# Shaping an antibody interface for poly(A) polymerase

The target is poly(A) polymerase from Lachnospiraceae, possibly a single domain of it: MKLKKGVDIMEFIKGIKTCKGDVFFESPEDKIDLKSALSQYVFISILSNKKLMESGGIHCENPEDFRNLEAYLE

The starting antibody Fv, numbered sequentially along each chain: VH: QVQLQESGPGLVKPSETLSLTCSVSGASILYRFWIWIRQPAGKGLEWIGRFLYNVLRSYNPSLRSRVTMSVDTSKNQFSLKLTSVTAADTAVYYCARISHYSSSGPGIDYWGQGTLVTVSS VL: DIQMTQSPATLSASVGDRVSITCRASQSIGDELAWYQQKPGKAPKLLIYKASTLQSGVPSRFSGSGSGSEFTLTISSLQPDDFAIYYCQQVDDDSETFGQGTKVEIK

Co-folded model of the target and the binder:
Amino acid sequence: MKLKKGVDIMEFIKGIKTCKGDVFFESPEDKIDLKSALSQYVFISILSNKKLMESGGIHCENPEDFRNLEAYLE
Amino acid sequence: QVQLQESGPGLVKPSETLSLTCSVSGASILYRFWIWIRQPAGKGLEWIGRFLYNVLRSYNPSLRSRVTMSVDTSKNQFSLKLTSVTAADTAVYYCARISHYSSSGPGIDYWGQGTLVTVSS
Amino acid sequence: DIQMTQSPATLSASVGDRVSITCRASQSIGDELAWYQQKPGKAPKLLIYKASTLQSGVPSRFSGSGSGSEFTLTISSLQPDDFAIYYCQQVDDDSETFGQGTKVEIK
Repeated sequence: MKLKKGVDIMEFIKGIKTCKGDVFFESPEDKIDLKSALSQYVFISILSNKKLMESGGIHCENPEDFRNLEAYLE
Repeated sequence: QVQLQESGPGLVKPSETLSLTCSVSGASILYRFWIWIRQPAGKGLEWIGRFLYNVLRSYNPSLRSRVTMSVDTSKNQFSLKLTSVTAADTAVYYCARISHYSSSGPGIDYWGQGTLVTVSS
Repeated sequence: DIQMTQSPATLSASVGDRVSITCRASQSIGDELAWYQQKPGKAPKLLIYKASTLQSGVPSRFSGSGSGSEFTLTISSLQPDDFAIYYCQQVDDDSETFGQGTKVEIK
């Protein structure tokens, strides 16, 4: 699942807080824990890099958590 | 194949400024936390400061007033300055990477080899 | 502000022994604890992160346990390569505090 273009990042992070399971940004090189405060800083730092963002996607350990995030994902 | 290498003067006079540079190869300094750590001879490890470029900086409170960290993204290097040094600042200085979000999890996974800085007249 | 206290300061042991090192935090840190090994003249090496997760390439005789404020590093069968100094480290969003170190030496 990919993050939609023009997403309000603050609303996306609020949506992650409502998830029951872990949520990651996964790429071939990295797995970023989006529920961790330090990890969120790392994720925010890569948002301006289109190539890195296109190389990975959002992954929910609990599939039902995609309901909380579907407004932000494509 | 991430490699870190510290460089700078090995001898610094009291009251002057200690300056070190970390050169990073095999990975970008962007999008990761980096940390400076020191170790006096026969003593334990002491963190100095930690940063995520353009986002966040944190410092050891005992050193905060004397520490400056900077980044040169074009050279893939970051630097440490420690002002007003005394003999107590004599130590091996390490630059290192914090792996908070890779498959390794949180921890300092890549270290430079360390460089001895002696504060002496 | 968090202080990390290791015990013992020095541990004398023989090859094949089971040894344990304790690290205590001055306040709860959950599971945000790492363990490092350091040999003379070399940089520290990450052994364990998140209190109990073994770093890739580290032998399975190393293990970590604990949560909250008390943590243990265990070497199940000490090898000659394991005589070194061991450090715990608290990691959180504010600080990176190390313990004082524990030297494991030949008895």

None of these binders has been made or tested; all structures and binding effects are computed predictions.

## The light chain and CDR-H1

Were the binder to take on VL T53N/V91Y, predicted binding would stay about the same. Position 53 makes no steady contact as either residue, and the larger Tyr91 only grazes target Leu38. The starting design remains the reference, the best so far.

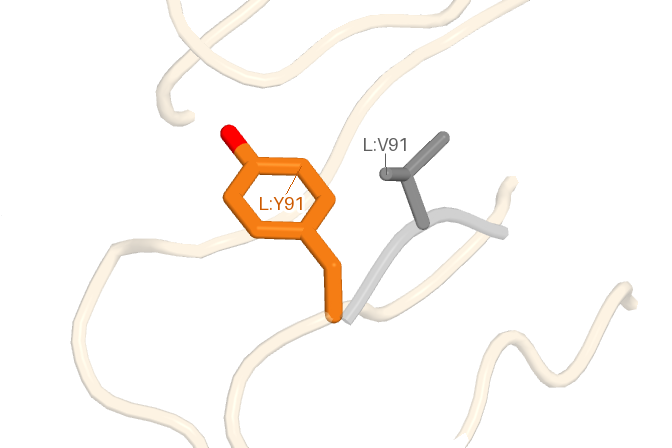
VL V91Y has no target residue near enough to draw; close-ups show old side chains in gray, new ones in orange and target residues in blue. These views use one predicted model apiece and draw its polar contacts as dashes; the description keeps to bonds found in a majority of the models.

VH Y31N/S102P yields a candidate predicted to roughly match the reference, which stays. In CDR-H1, Tyr31 lies against target Ser45, Ile46 and Leu52 and hydrogen-bonds to Asn49, while Ser102 in CDR-H3 brushes target Lys31. The candidate cannot be placed reliably, so contacts cannot explain the tie.

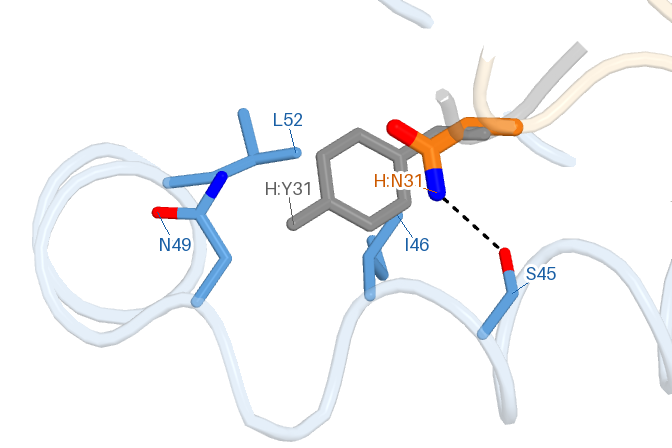
VH Y31N with target Ser45, Ile46, Asn49 and Leu52.

Predicted affinity for VH Y31R/R32G goes down. The pair removes both the Tyr31 ring and the salt bridge from Arg32 to target Asp30. Either could matter, and the new binding geometry is uncertain.

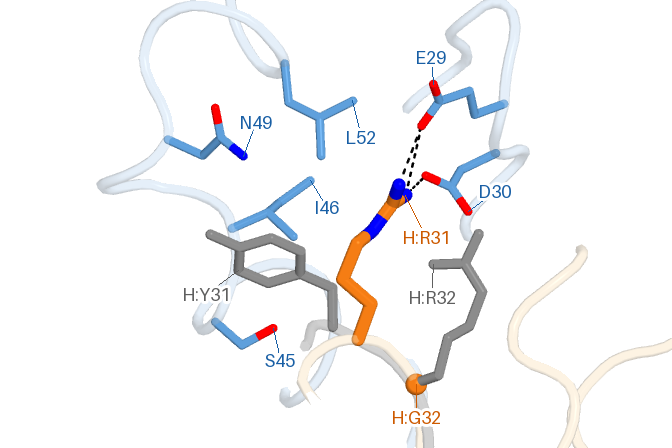
VH Y31R/R32G with target Asp30, Ser45, Ile46, Asn49 and Leu52.

## The heavy-chain loops, between strand and helix

Expected affinity after VH R57E/Y101H: improved. Position 57, in CDR-H2, has no steady contact either way. Tyr101 made a backbone hydrogen bond to target Lys31, which His101 only skims, but VH His100 now meets target Asp30 and VH Ser102 meets target Phe24. CDR-H3 may be sitting better along the target's strands, though neither substitution is isolated. This becomes the reference.

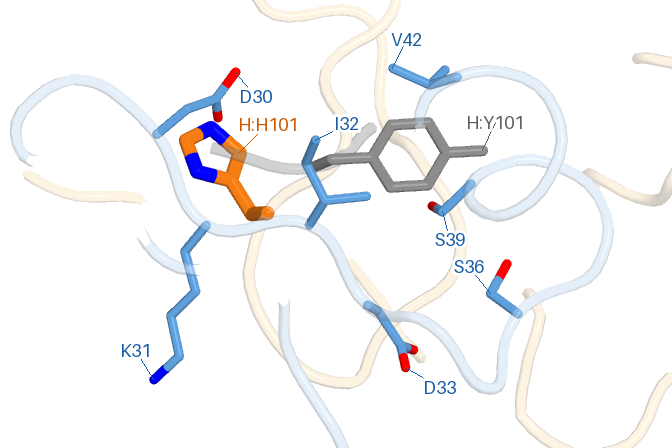
VH Y101H with target Asp30, Lys31, Ile32 and Asp33.

The call for VH Y31E/P106T: predicted binding is sharply down. Pro106, in CDR-H3, had no steady contact, while Tyr31 covered target Ile46 and Leu52. A charged glutamate plausibly suits that greasy patch poorly, but no dependable model of the complex emerges.

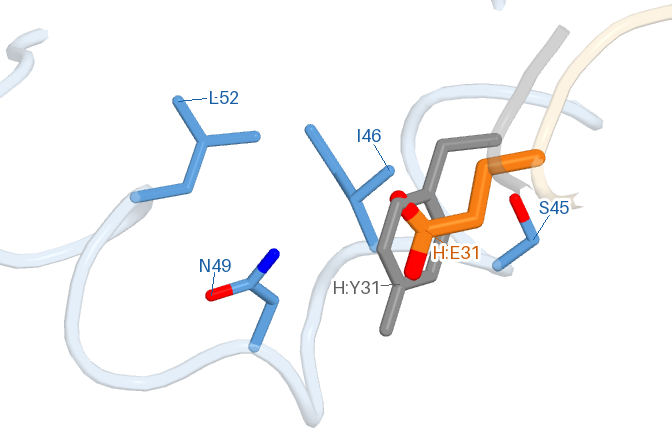
VH Y31E with target Ser45, Ile46, Asn49 and Leu52.

With VH R32N/L52M, the expected result is a large loss of binding. Asparagine cannot form the salt bridge to target Asp30, and flexible methionine replaces a CDR-H2 leucine resting on target Tyr41 and Val42. Where the new side chains settle is unclear.

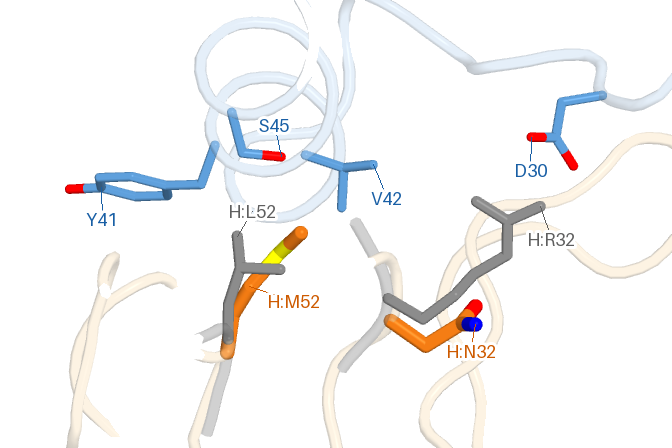
VH R32N/L52M with target Asp30, Tyr41, Val42 and Ser45.

VH Y31N/R32Y/L52I gives a looser predicted binder. It alters the ring over target Ile46, the salt bridge to Asp30 and the leucine against Tyr41 and Val42 all at once. Without a trustworthy placement, the blame cannot be divided.

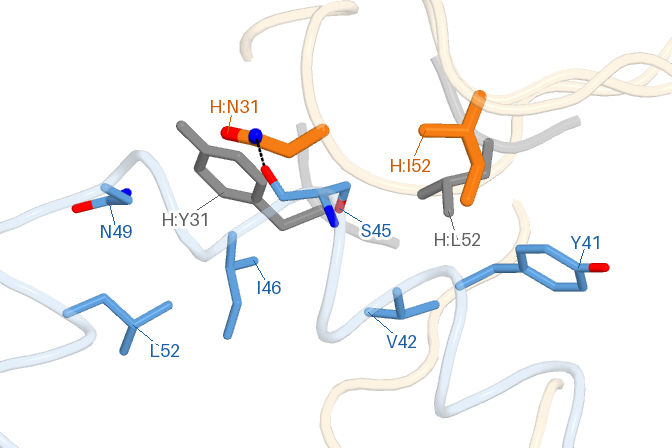
VH Y31N/L52I with target Tyr41, Val42, Ile46 and Asn49.

For VH I29L/S102P with VL V91Y, predicted affinity rises greatly. Neither VH Leu29 nor VL Tyr91 holds a steady contact. Pro102 keeps serine's contacts with target Phe24 and Lys31 and adds Asp33, while VH His101 settles against Lys31. Proline restricts the backbone and may hold CDR-H3 in a fitting shape. All three substitutions enter the reference.

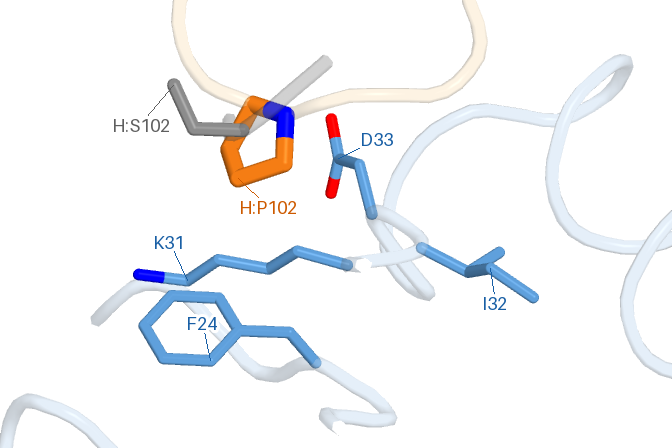
VH S102P with target Phe24, Lys31, Ile32 and Asp33.

## Around target Leu38 and the CDR-H3 loop

Modelled affinity after VH R32Q/F33G: greatly reduced. Besides giving up the salt bridge, this strips away Phe33, whose ring spans Leu38, Tyr41 and Val42 on the target helix. Glycine would probably leave a hollow there, although the candidate's position is unresolved.

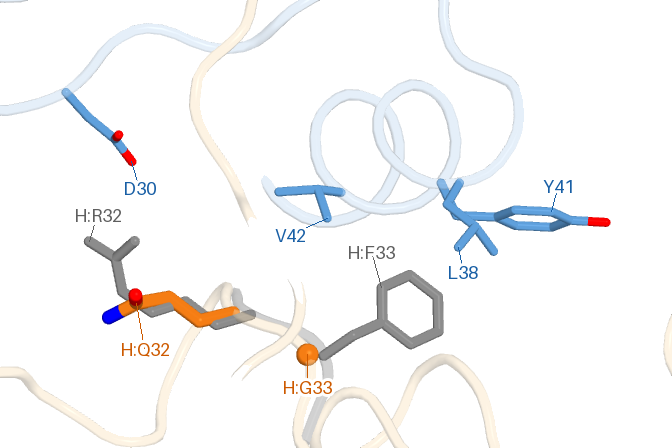
VH R32Q/F33G, laid onto the earlier design's pose, with target Asp30, Leu38, Tyr41 and Val42.

For VL Y91E/E96I, the prediction is that binding falls steeply. In CDR-L3, Glu91 now presses on target Leu38, while Ile96 loses glutamate's faint touch on it. VH Val55 gains target Tyr41, but VH Phe33 loses it, and VH His100 leaves target Ile32 and Ser39. A charge beside leucine may be costly, as may the disturbed heavy chain.

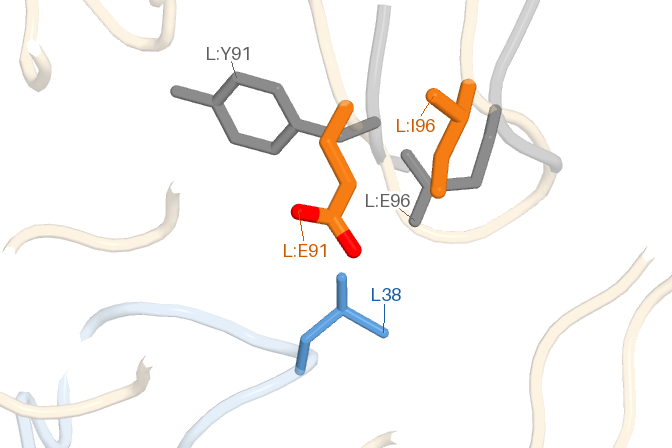
VL Y91E/E96I with target Leu38.

Should the binder take on VH L29I/P102S, predicted binding would weaken. Position 29 still has no steady contact. Ser102 makes a backbone hydrogen bond to target Lys31 but loses Asp33, and VH His101 picks up target Asp30. Since VL Tyr91 is retained, this reversal suggests the earlier gain depends on Leu29, Pro102 or both, with contacts pointing to the proline.

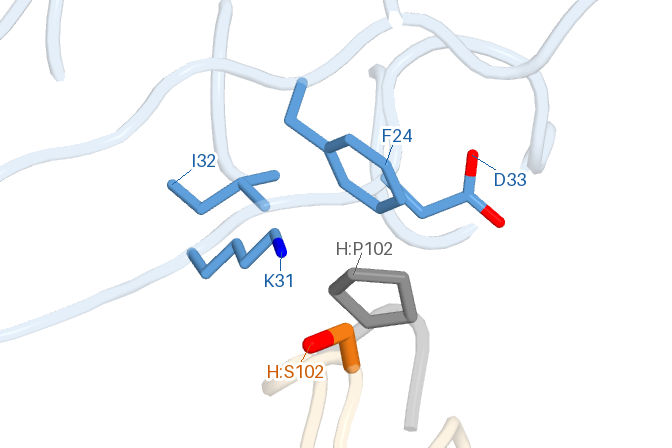
VH P102S with target Phe24, Lys31, Ile32 and Asp33.

VH R32I/P106K produces a binder expected to hold the target less tightly. Ile32 has no steady partner to replace target Asp30, and Lys106 skims target Ser36 and Ser39 where proline skimmed Ser36 and Leu38. VH Val55 gains target Tyr41, but VH His100 again loses target Ile32 and Ser39, hinting that its seating matters.

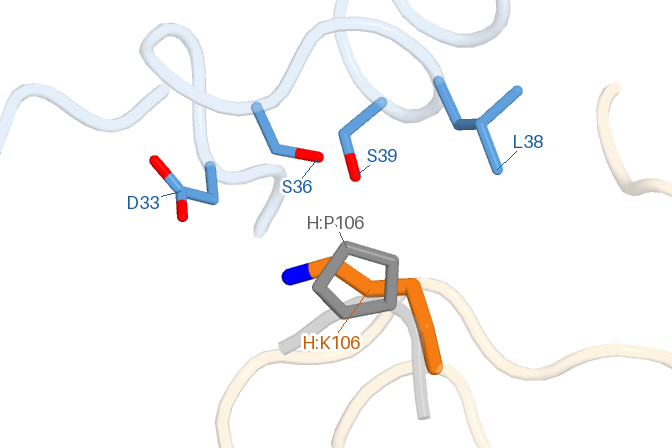
VH P106K with target Asp33, Ser36, Leu38 and Ser39.

## The helix face and its borders

Predicted affinity for VH R32Y/V55T goes up. Tyr32 only grazes target Asp30, so the salt bridge is evidently dispensable here. In CDR-H2, Thr55 sits against target Ser45, which valine scarcely reached, while VH Tyr31 lets go of it. Threonine is valine's size but carries a hydroxyl, which may better suit a serine neighbor. The pair shares the credit and joins the reference.

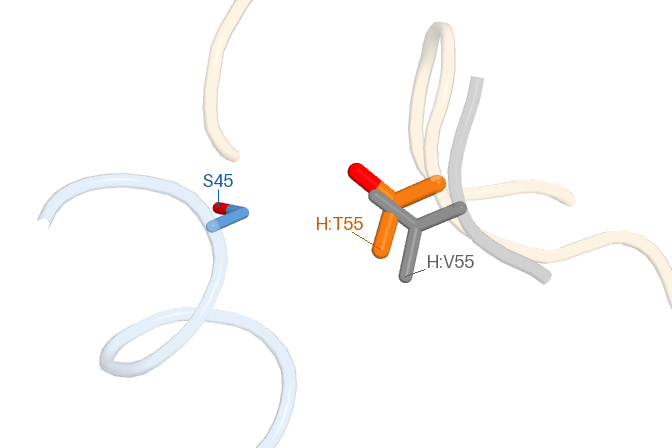
VH V55T with target Ser45.

Computed affinity after VH Y32W/L52M/P102R: much reduced. The candidate enlarges the ring near target Asp30, swaps the leucine on Tyr41 and Val42, and replaces proline with a positive charge near Lys31. That last change looks unfavorable, but the modelled complex is too uncertain to say.

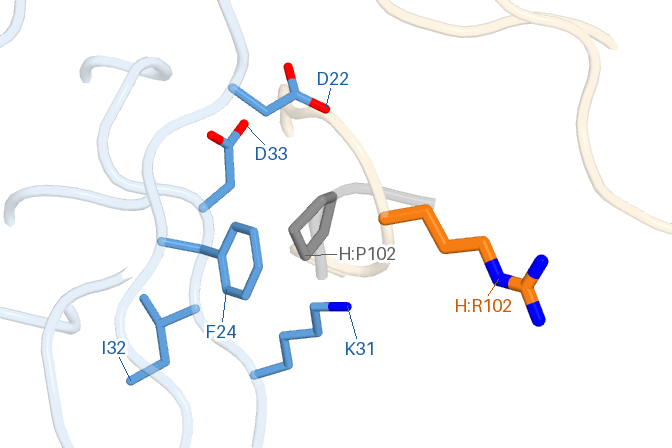
VH P102R, laid onto the earlier design's pose, with target Phe24, Lys31 and Asp33.

The call for VH F33Y/R50W: expected binding is far lower. Tyr33 hydrogen-bonds to the backbone of target Leu38 but loses Tyr41, and Trp50 lacks arginine's light touch on Leu38. VH Thr55 shifts from target Ser45 to Tyr41, and VH Tyr31 regains Ser45. VH His100 loses target Ile32 and its backbone hydrogen bond to Asp33. The added bulk may unseat more than the new bond repays.

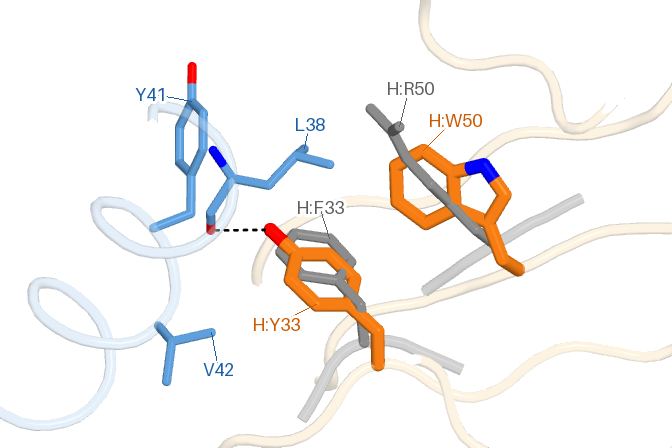
VH F33Y/R50W with target Leu38, Tyr41 and Val42.

Were the binder to carry VH Y32F/L52M/L56I, the modelled loss of binding would be large. Met52 still meets target Tyr41 and Val42, and Ile56 still meets Tyr41 as leucine did. Phe32 drifts from target Asp30, and VH Thr55 leaves target Ser45. These modest shifts do not explain so large a drop.

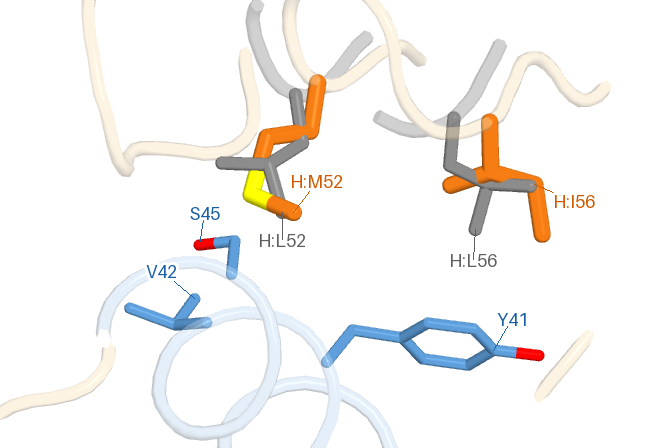
VH L52M/L56I with target Tyr41, Val42 and Ser45.

VH Y31F/H101K/P102E yields a far looser predicted binder. Phenylalanine lacks the hydroxyl for bonding to target Asn49, Lys101 brings like charge toward target Lys31, and Glu102 does the same toward Asp33. These are only possible causes, since no reliable arrangement is found.

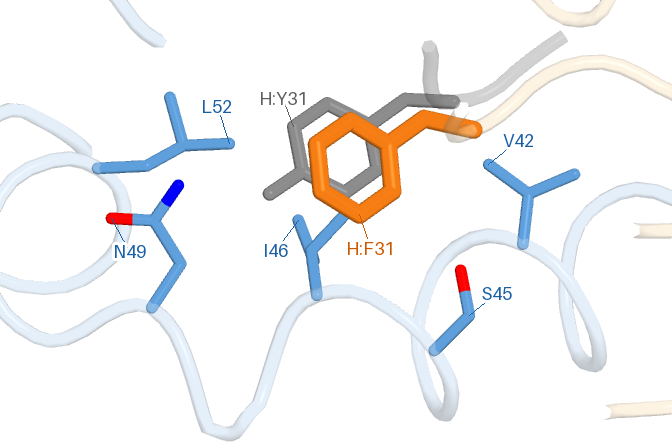
VH Y31F with target Ser45, Ile46, Asn49 and Leu52.

Predicted affinity for VH Y31M/H101Y/P106F drops sharply. Met31 keeps target Ile46 but loses Leu52 and Asn49, and Tyr101 trades target Lys31 for a faint touch on Asp30. Phe106 reaches target Leu38, Ser39 and Val42, where proline met Ser36, and VH Leu52 gains target Ser45. Yet VH Phe33 loses target Tyr41, and VH His100 loses target Ile32 and the Asp33 backbone bond. The new ring may be crowding its neighbors out.

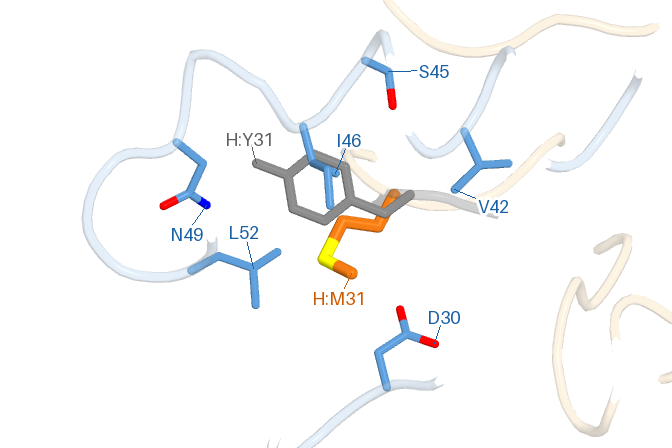
VH Y31M with target Val42, Ile46, Asn49 and Leu52.

## What the target wants from a binder

The best design carries VH I29L/R32Y/V55T/R57E/Y101H/S102P and VL V91Y. It has a confidently modelled interface and is predicted to bind far better than the start.

Its sequence: VH: QVQLQESGPGLVKPSETLSLTCSVSGASLLYYFWIWIRQPAGKGLEWIGRFLYNTLESYNPSLRSRVTMSVDTSKNQFSLKLTSVTAADTAVYYCARISHHPSSGPGIDYWGQGTLVTVSS VL: DIQMTQSPATLSASVGDRVSITCRASQSIGDELAWYQQKPGKAPKLLIYKASTLQSGVPSRFSGSGSGSEFTLTISSLQPDDFAIYYCQQYDDDSETFGQGTKVEIK

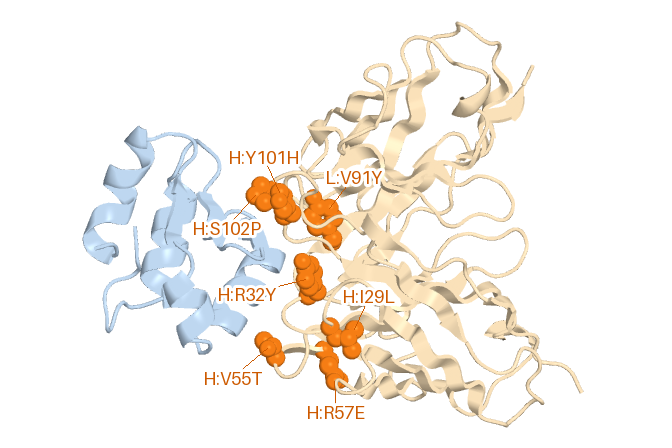
The final complex, with the target pale blue, the binder pale orange and side chains that differ from the start as orange spheres.

On the target helix, the predictions favor hydrophobic cover: VH Phe33 over Leu38, Tyr41 and Val42, helped by VH Leu52, Leu56 and Ile98. Small, polar VH Thr55 suits target Ser45. VH Tyr31 offers a ring to target Ile46 and Leu52 and a hydrogen bond to Asn49; no candidate replacing it comes out ahead.

Along the strands, they favor a compact, well-seated CDR-H3. VH His100 hydrogen-bonds to target Asp30 and the Asp33 backbone while contacting Ile32, Ser39 and Val42. VH His101 meets target Lys31, and rigid VH Pro102 spans target Phe24, Lys31 and Asp33. A salt bridge to Asp30 appears optional.

The predictions disfavor charge at VH 31 or VL 91, resizing VH Phe33, replacing VH Leu52 or Pro106, and pulling VH His100 off the target, even in exchange for new contacts. Because substitutions always came in groups, each of these preferences is an inference.